The starting design was a 67-residue minibinder whose three helices lay against the flagellar export chaperone FliS from Carnobacteriaceae. All structures and outcomes described here were computational predictions, untested by experiment.

Target sequence: MGYSSGAKQYKKNQIETASPKQLVILLYEGAIKFIRLGELAVEKKEYDKVNTNLIKAQDIVAELMVSLNHQDGGNAIASELENLYSFILNQLIQANLHKDKEKMSEARGLMTELLEAWTSI

Starting binder sequence: MLSEERVEALGKDALPDDEILERLLYFYVERILLDDEDDDDDDEREEERRERIEAADRWVERRRAAQ

Predicted starting complex, target first:
């Protein structure tokens, strides 16, 4: 008899049924979560937690950027995404360096807009 | 930020291919899910880690067999 908590069972099901789009969405949701946790950690002056969460968000954005497919040469959407991810990554690095909650919120907003685009298709 | 034409292009031109998708799946399982904190039972967490990795392995095996 399997007995995982609801959240843990949900994550296992996501892995077993992951489609390409769903995996991208999961990564976006993870990054957005870590940015928000960083913002909350700034409010509580828990700067070690800011570092931990923002680094996790940076790792996700960097992985998304490296994963872009440029095989067709001149793939306009991949080039646009690379530019956006590069900008967001730099914003996250600077926000963590300066413990700048507003810059975190801006980066989270950009990720959220991209997430909405993915979910609309 | 993105026009409707660019949004449609995401699904056609920006999705990872299978090799990249496999890498992203293990990245997600090993770096994102398994780094969650606040578990009280290390044995239960280790079993869940194994189960999620095995689920990813099965996903990869099925996808490779279908090709």
């Amino acid at each position: 008899m399997g007995y995982s908590s609801g959240a843990k069972q949900y994550k296992k099901n996501q892995i077993e049924t992951a489609s390409p789009k769903q995996l991208v969405i999961l990564l976006y949701e993870g990054a957005i979560k870590f940015i928000r946790l960083g913002e909350l950690a700034v409010e509580k002056k828990e700067y070690d937690k800011v570092n931990t969460n923002l680094i996790k968000a940076q790792d996700i954005v960097a992985e998304l950027m490296v994963s872009l497919n440029h095989q067709d040469g001149g793939n306009a959407i991949a080039s646009e995404l690379e530019n956006l991810y590069s900008f967001i990554l730099n914003q996250l690095i600077q926000a963590n360096l300066h413990k700048d909650k507003e810059k975190m919120s801006e980066a989270r907003g950009l990720m959220t807009e991209l997430l909405e685009a993915w979910t609309s298709i | 930020m993105l026009s409707e034409e660019r949004v449609e292009a995401l699904g056609k031109d920006a999705l990872p291919d299978d090799e990249i998708l496999e890498r992203l799946l293990y990245f997600y399982v090993e770096r994102i899910l398994l780094d969650d904190e606040d578990d009280d039972d290390d044995d239960e967490r280790e079993e869940e880690r194994r189960e999620r990795i095995e689920a990813a392995d099965r996903w990869v095996e099925r996808r490779r067999a279908a090709q």

Binder M1, L2 and L10, in and just before the first helix, covered a hydrophobic patch that included target I77, L81, L114 and W118. The second helix laid L24, F27 and Y28 across target L23, L26, L27 and I60, while its R23 and R31 formed salt bridges with target E63 and D59. The third helix reached target K8, I15 and E16. Each variant was built on and compared with the baseline, the best design up to that point.

## Variant 1: V29F

V29F was predicted to destabilize the complex. The valine, in the binder's second helix, had rested against target I15. An aromatic ring may have been too bulky there, although the variant could not be placed reliably enough to confirm this.

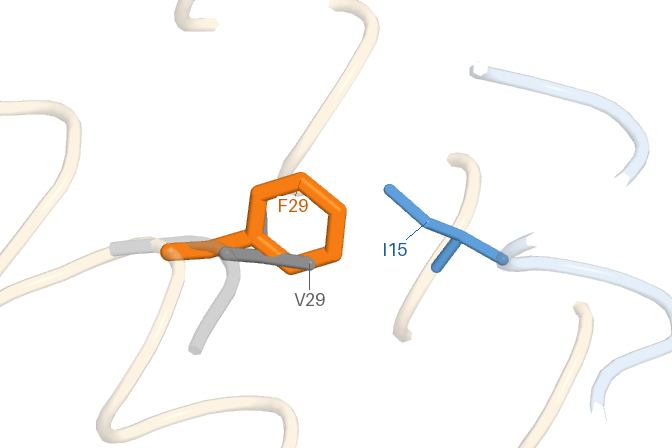
V29F beside target I15, with the old side chain in gray, the new one in orange and the target residue in blue. Dashes in these pictures mark polar contacts in a single prediction; the discussion ignores those that don't recur across predictions.

## Variant 2: A9I/D13F

The paired changes A9I/D13F also lowered predicted stability. In the binder's first helix, A9 had touched target I77, and D13 had made a backbone hydrogen bond with target N75. Larger nonpolar groups may have crowded this edge, but the binding mode was uncertain and neither change was isolated.

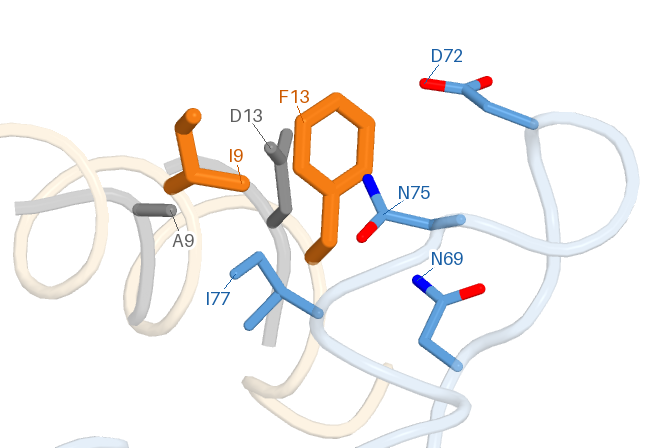
A9I/D13F with target N69, D72, N75 and I77.

## Variant 3: M1H

With M1H, the complex was predicted to be less stable. The binder's terminal methionine had lain among target L84, L110, E113 and L114. No dependable arrangement emerged for histidine, whose rigid, polar ring probably suited this largely leucine surface less well than a flexible nonpolar chain.

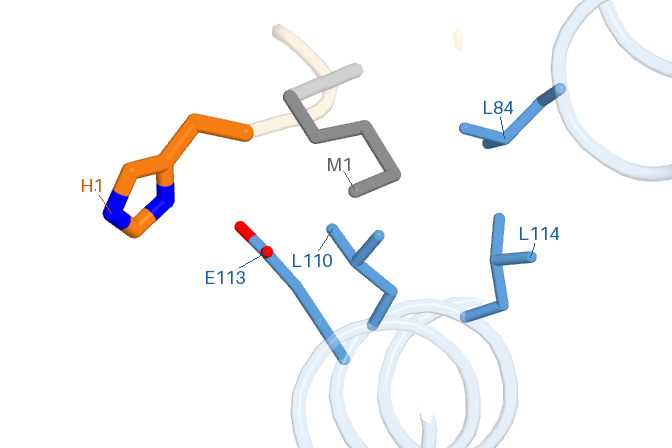
M1H with target L84, L110, E113 and L114.

## Variant 4: D13I/I32F

D13I/I32F was predicted to destabilize the complex. It replaced both the binder aspartate beside target N75 and a second-helix isoleucine that met target I60. Lost polarity or added bulk could have been responsible, but the variant's placement was too uncertain to say.

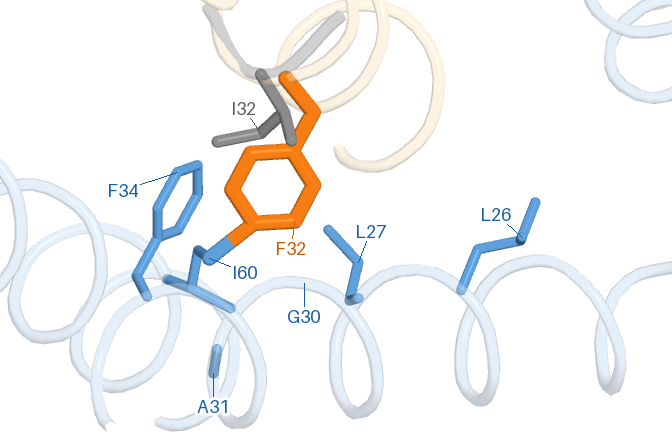
I32F with target L26, L27, G30, A31, F34 and I60.

## Variant 5: R6Q

R6Q was predicted to stabilize the complex and became the baseline. In the binder's first helix, arginine had contacted target I77 and formed a salt bridge with target E80, whereas glutamine kept only the I77 contact. The contacts did not explain the gain, though exposed salt bridges often contribute little because water competes for both charges.

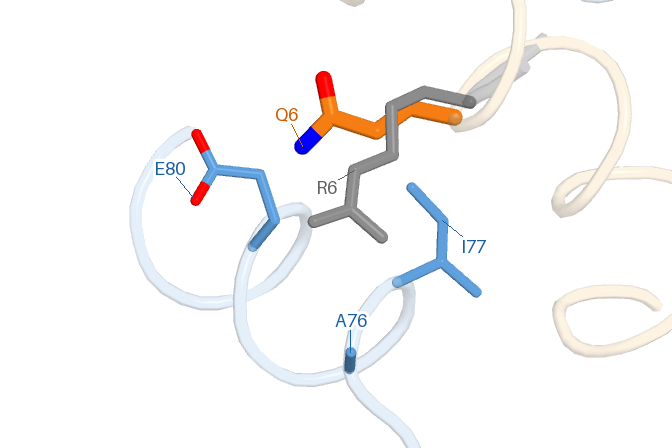
R6Q with target A76, I77 and E80.

## Variant 6: L2E

A large predicted destabilization followed L2E. Binder L2 had spanned target I77 and L114, and the variant had no trustworthy placement. Burying a carboxylate between nonpolar side chains would probably have cost its hydration without supplying a partner.

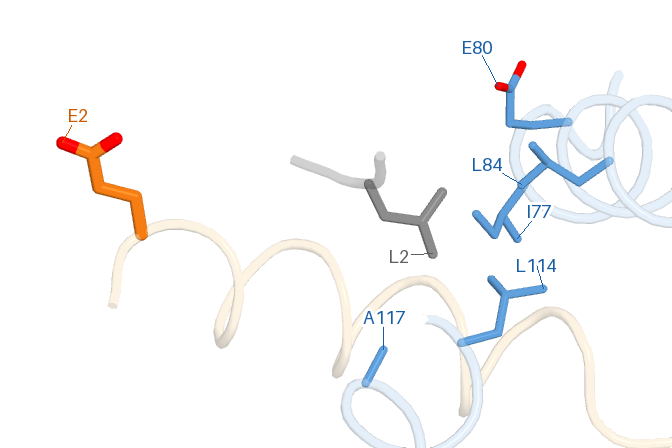
L2E, laid onto the earlier design's pose, with target I77, E80, L84, L114 and A117.

## Variant 7: L25I/D40L

Together, L25I/D40L stabilized the modelled complex, and both changes were carried forward. In the binder's second helix, I25 kept the leucine's contact with target L23 and also reached target I15. Binder I32 gained target L27, although some contacts lapsed, including that of binder F27 with target D59. Binder loop position 40 had no persistent target contact before or after. A better fit of the branched isoleucine was thus plausible, but was not tested alone.

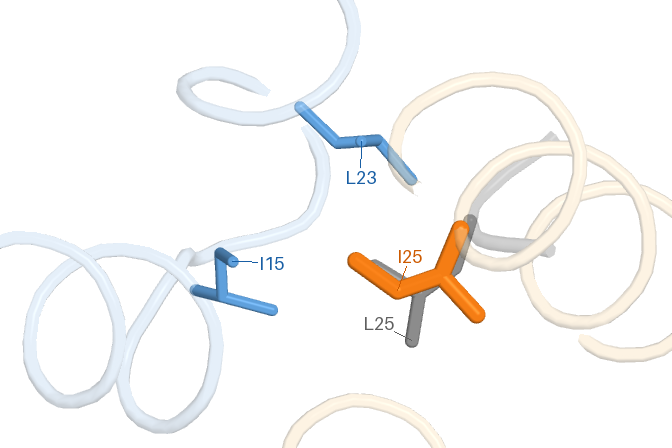
L25I with target I15 and L23.

## Variant 8: L15F/L21P

L15F/L21P was predicted to destabilize the complex. Binder loop residue 15 kept target W118 but exchanged target P20 and K21 for V24, L64, S67 and L68. Binder residue 21 moved from target P20 to S67, and the loop gained hydrogen bonds to target N69. This suggested a rearranged segment, perhaps from the larger ring or from proline disturbing the second helix.

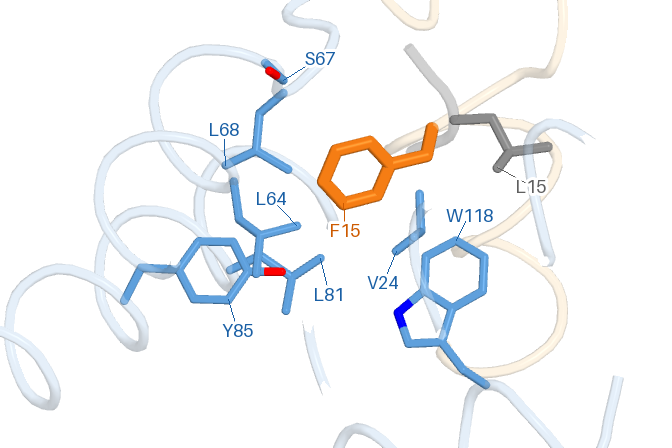
L15F with target V24, L64, S67, L68, L81, Y85 and W118.

## Variant 9: D13T/R23T

Predicted stability fell sharply with D13T/R23T. Binder T13 only grazed target N75 and I77, losing the hydrogen bond. Binder T23 lost the arginine's salt bridge to target E63 and hydrogen bond to target S67. Binder M1 and L10 also shed contacts, so the cost may have extended to the hydrophobic patch.

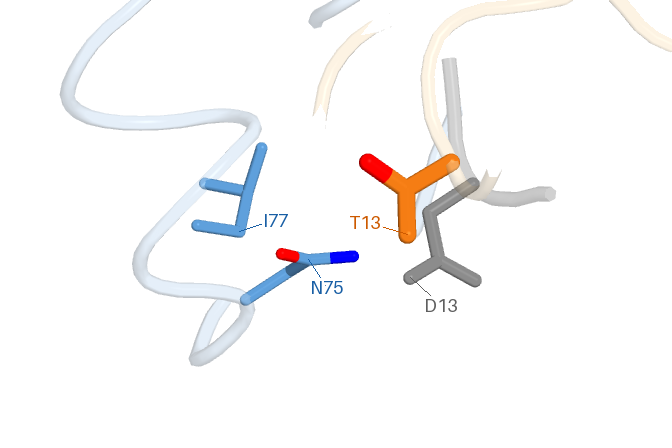
D13T with target N75 and I77.

## Variant 10: I20A/E48L

I20A/E48L was predicted to stabilize the complex, and the pair joined the baseline. Early in the binder's second helix, A20 still touched target S67. In its third helix, E48 had brushed target K8, while L48 had no consistent partner. Binder F27 regained target D59, and binder R23 lost its bonds to target E63 and S67, suggesting that these were dispensable. The smaller alanine may have let the helix settle differently, although either change could have contributed.

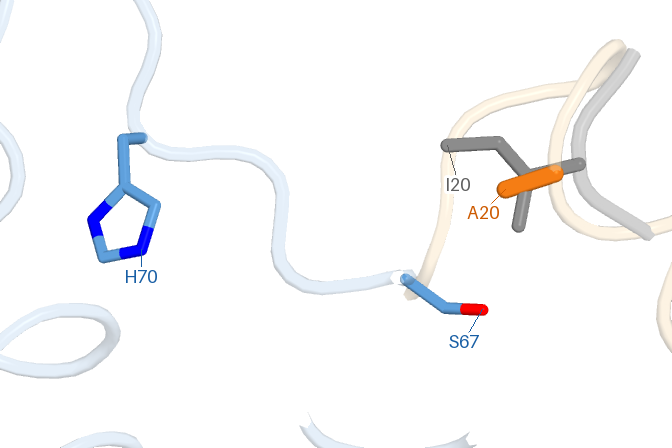
I20A with target S67 and H70.

## Variant 11: A14Y/L33W

Introducing A14Y/L33W destabilized the predicted complex. Binder loop residue A14 had sat against target I77 and W118, whereas tyrosine met target N75, I77 and A78. In the second helix, W33 added target K12 to the existing K11 and I15 contacts. Binder M1, however, lost target L84 and L114, and binder A9 lost target I77, suggesting that the added bulk displaced the binder's N-terminal region.

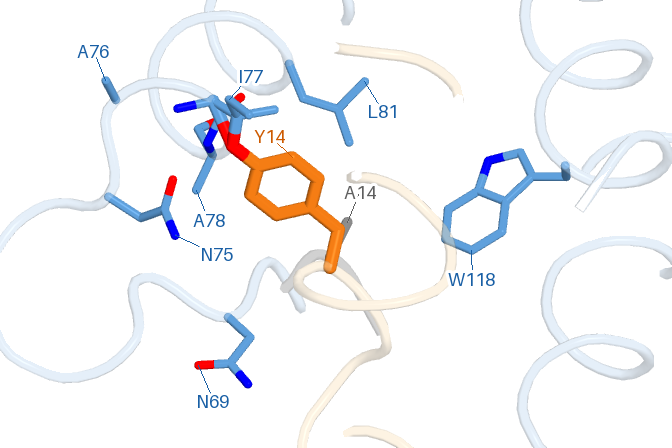
A14Y with target N69, N75, A76, I77, A78, L81 and W118.

## Variant 12: L10F

L10F gave a complex predicted to be less stable. Phenylalanine in the binder's first helix touched the same target residues as leucine: I77, L81, A117 and W118. Yet binder M1 lost target L110 and L114, and binder A14 lost target I77. Leucine probably already filled this site, leaving the ring to push neighbouring contacts apart.

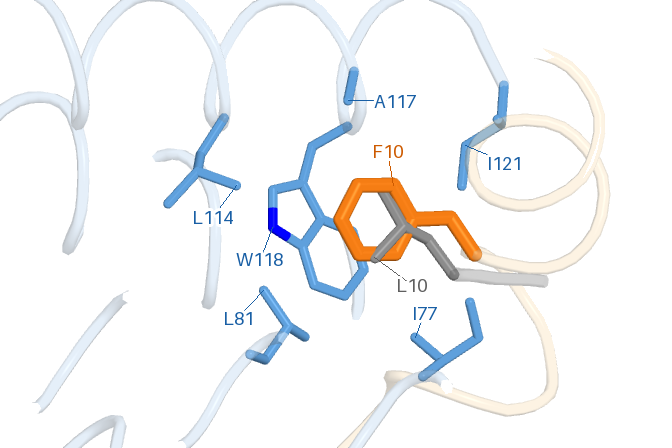
L10F with target I77, L81, L114, A117, W118 and I121.

## Variant 13: R31Y/E37K

The combination R31Y/E37K was predicted to destabilize the complex. Binder Y31 traded the salt bridge with target D59 for a hydrogen bond and also lay against target K56. Binder loop position 37 had no lasting target contact in either form. Binder R23 recovered its polar bonds, but binder V29 and L33 lost target I15 and K11, respectively. Either the missing ion pair or the charge reversal could have mattered.

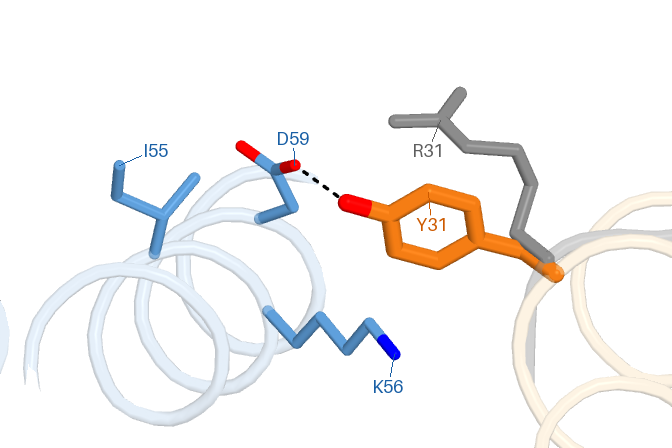
R31Y with target I55, K56 and D59.

## Variant 14: D17L/F27R

D17L/F27R was predicted to destabilize the complex severely. Binder F27 had spanned target L27, D59, I60 and E63, whereas binder loop residue D17 had only skimmed target N69. The variant could not be positioned with confidence. Loss of the ring's nonpolar packing seemed the likelier cause, despite the acidic partners available to arginine, but the changes were not separated.

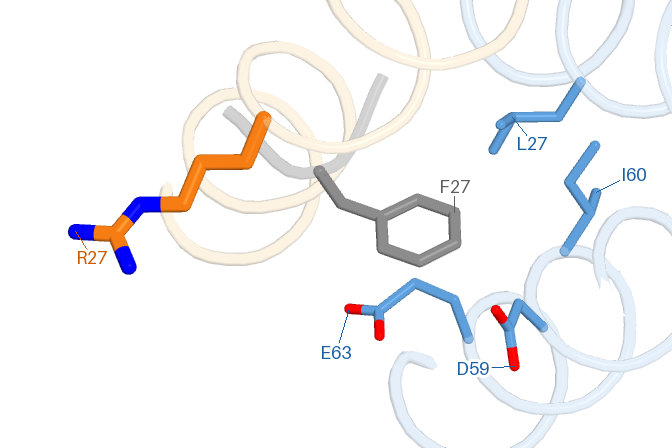
F27R with target L27, D59, I60 and E63.

## Variant 15: P16T/R31K

P16T/R31K left the modelled complex much less stable. Binder K31 preserved the salt bridge to target D59, but binder T16 lost the proline's contact with target V24. Binder A9, D13 and A14 also lost their links to target I77, N75 and W118, respectively. Proline's restricted backbone may have organized this loop, although a cost from lysine could not be excluded.

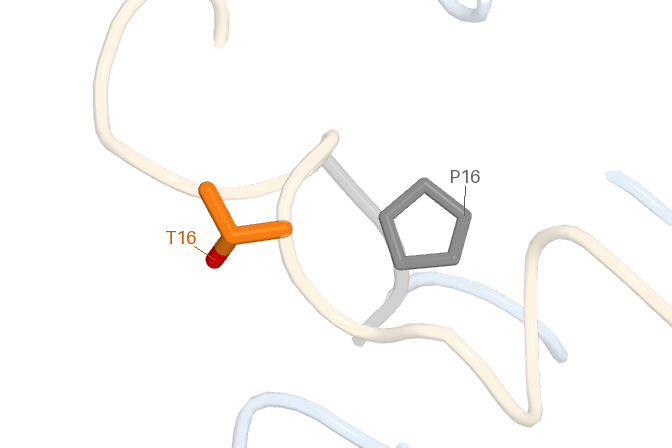
P16T, with the old binder laid onto the new pose and no target residue close enough to be drawn.

## Variant 16: D13L/A56L

For D13L/A56L, the prediction was a strong destabilization. Binder D13 had made the backbone hydrogen bond with target N75, and A56 in the third helix had scarcely reached target I15. No reliable binding mode was found. Leucine may have been too nonpolar for the first site or too large for the second.

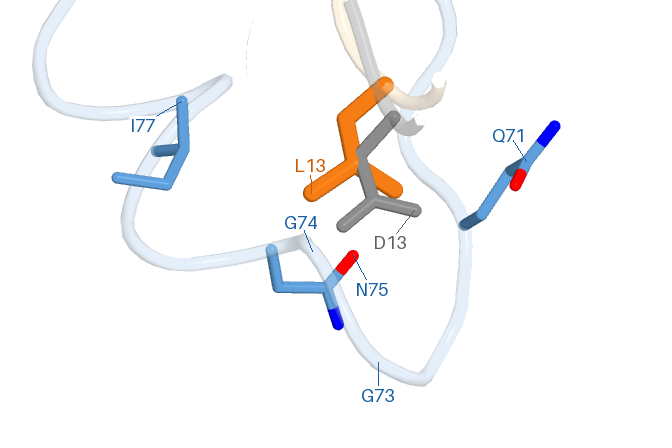
D13L with target Q71, G73, G74, N75 and I77.

## Variant 17: D17E/Y28G

D17E/Y28G was predicted to stabilize the complex, and both changes were kept. The longer E17 in the binder's loop touched target N69 and formed a hydrogen bond with it. Binder Y28 had covered target L23, L26 and L27, while glycine made only glancing contact with L26. Binder I32 shifted from target F34 onto L26, L27 and G30, and binder L24 lost target L23 and L27. The new hydrogen bond, repacking around the vacated space, or both may have outweighed the losses.

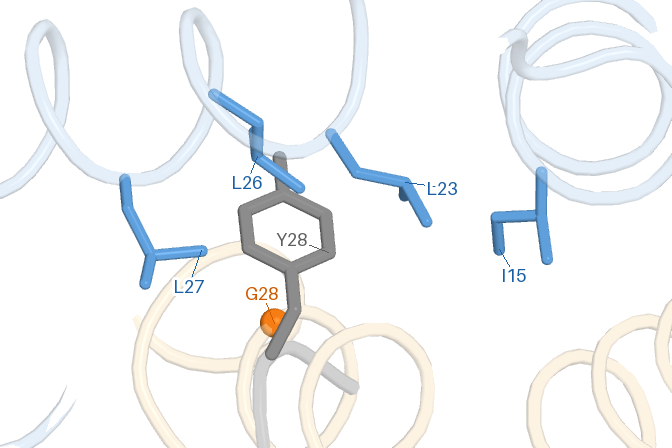
Y28G with target I15, L23, L26 and L27.

## The resulting design and the preferences of FliS

The best design carried R6Q/D17E/I20A/L25I/Y28G/D40L/E48L. Its interface was modelled with confidence, and its complex was predicted to be far more stable than the starting one.

Final binder sequence: MLSEEQVEALGKDALPEDEALERLIYFGVERILLDDEDDLDDDEREELRRERIEAADRWVERRRAAQ

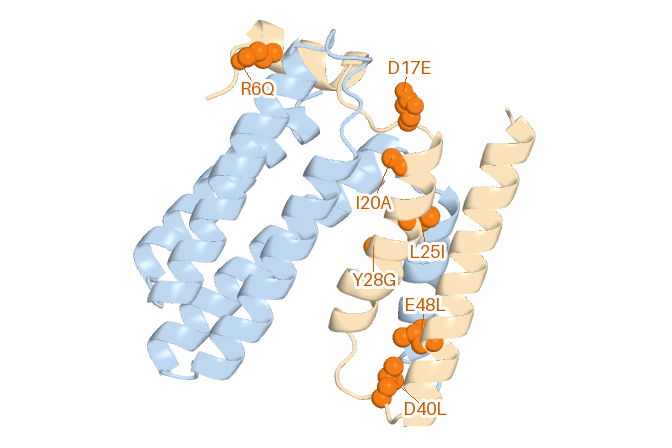
The whole final complex, with the target in pale blue, the binder in pale orange and side chains that differ from the start as orange spheres.

The predictions favored nonpolar, nonaromatic side chains at binder M1, L2 and L10, over the patch around target I77, L114 and W118. Along the binder's second helix, they favored aromatic F27 against target L27 and I60, with branched I25, V29 and I32 covering target I15, L23, L26 and L27. Small residues at binder positions 20 and 28 accompanied gains, each alongside another change.

The preferred binder loop retained L15 and P16 against target W118 and V24. Around these nonpolar contacts, the predictions favored neutral Q6 and designs that paired binder D13, E17 and R31 with target N75, N69 and D59, though support for those pairings came only from combined changes. The final binder also had salt bridges from D35 and D36 to target K33, and from R58 and R62 to target E16, at positions that were never varied.

Single changes argued against histidine at binder position 1, negative charge at 2 and aromatic bulk at 10 or 29. Paired changes argued more tentatively against replacing binder D13, L15, P16, F27 or R31. Overall, the predictions favored side chains that fitted their own sites while leaving the binder's N-terminal contacts and first loop in place.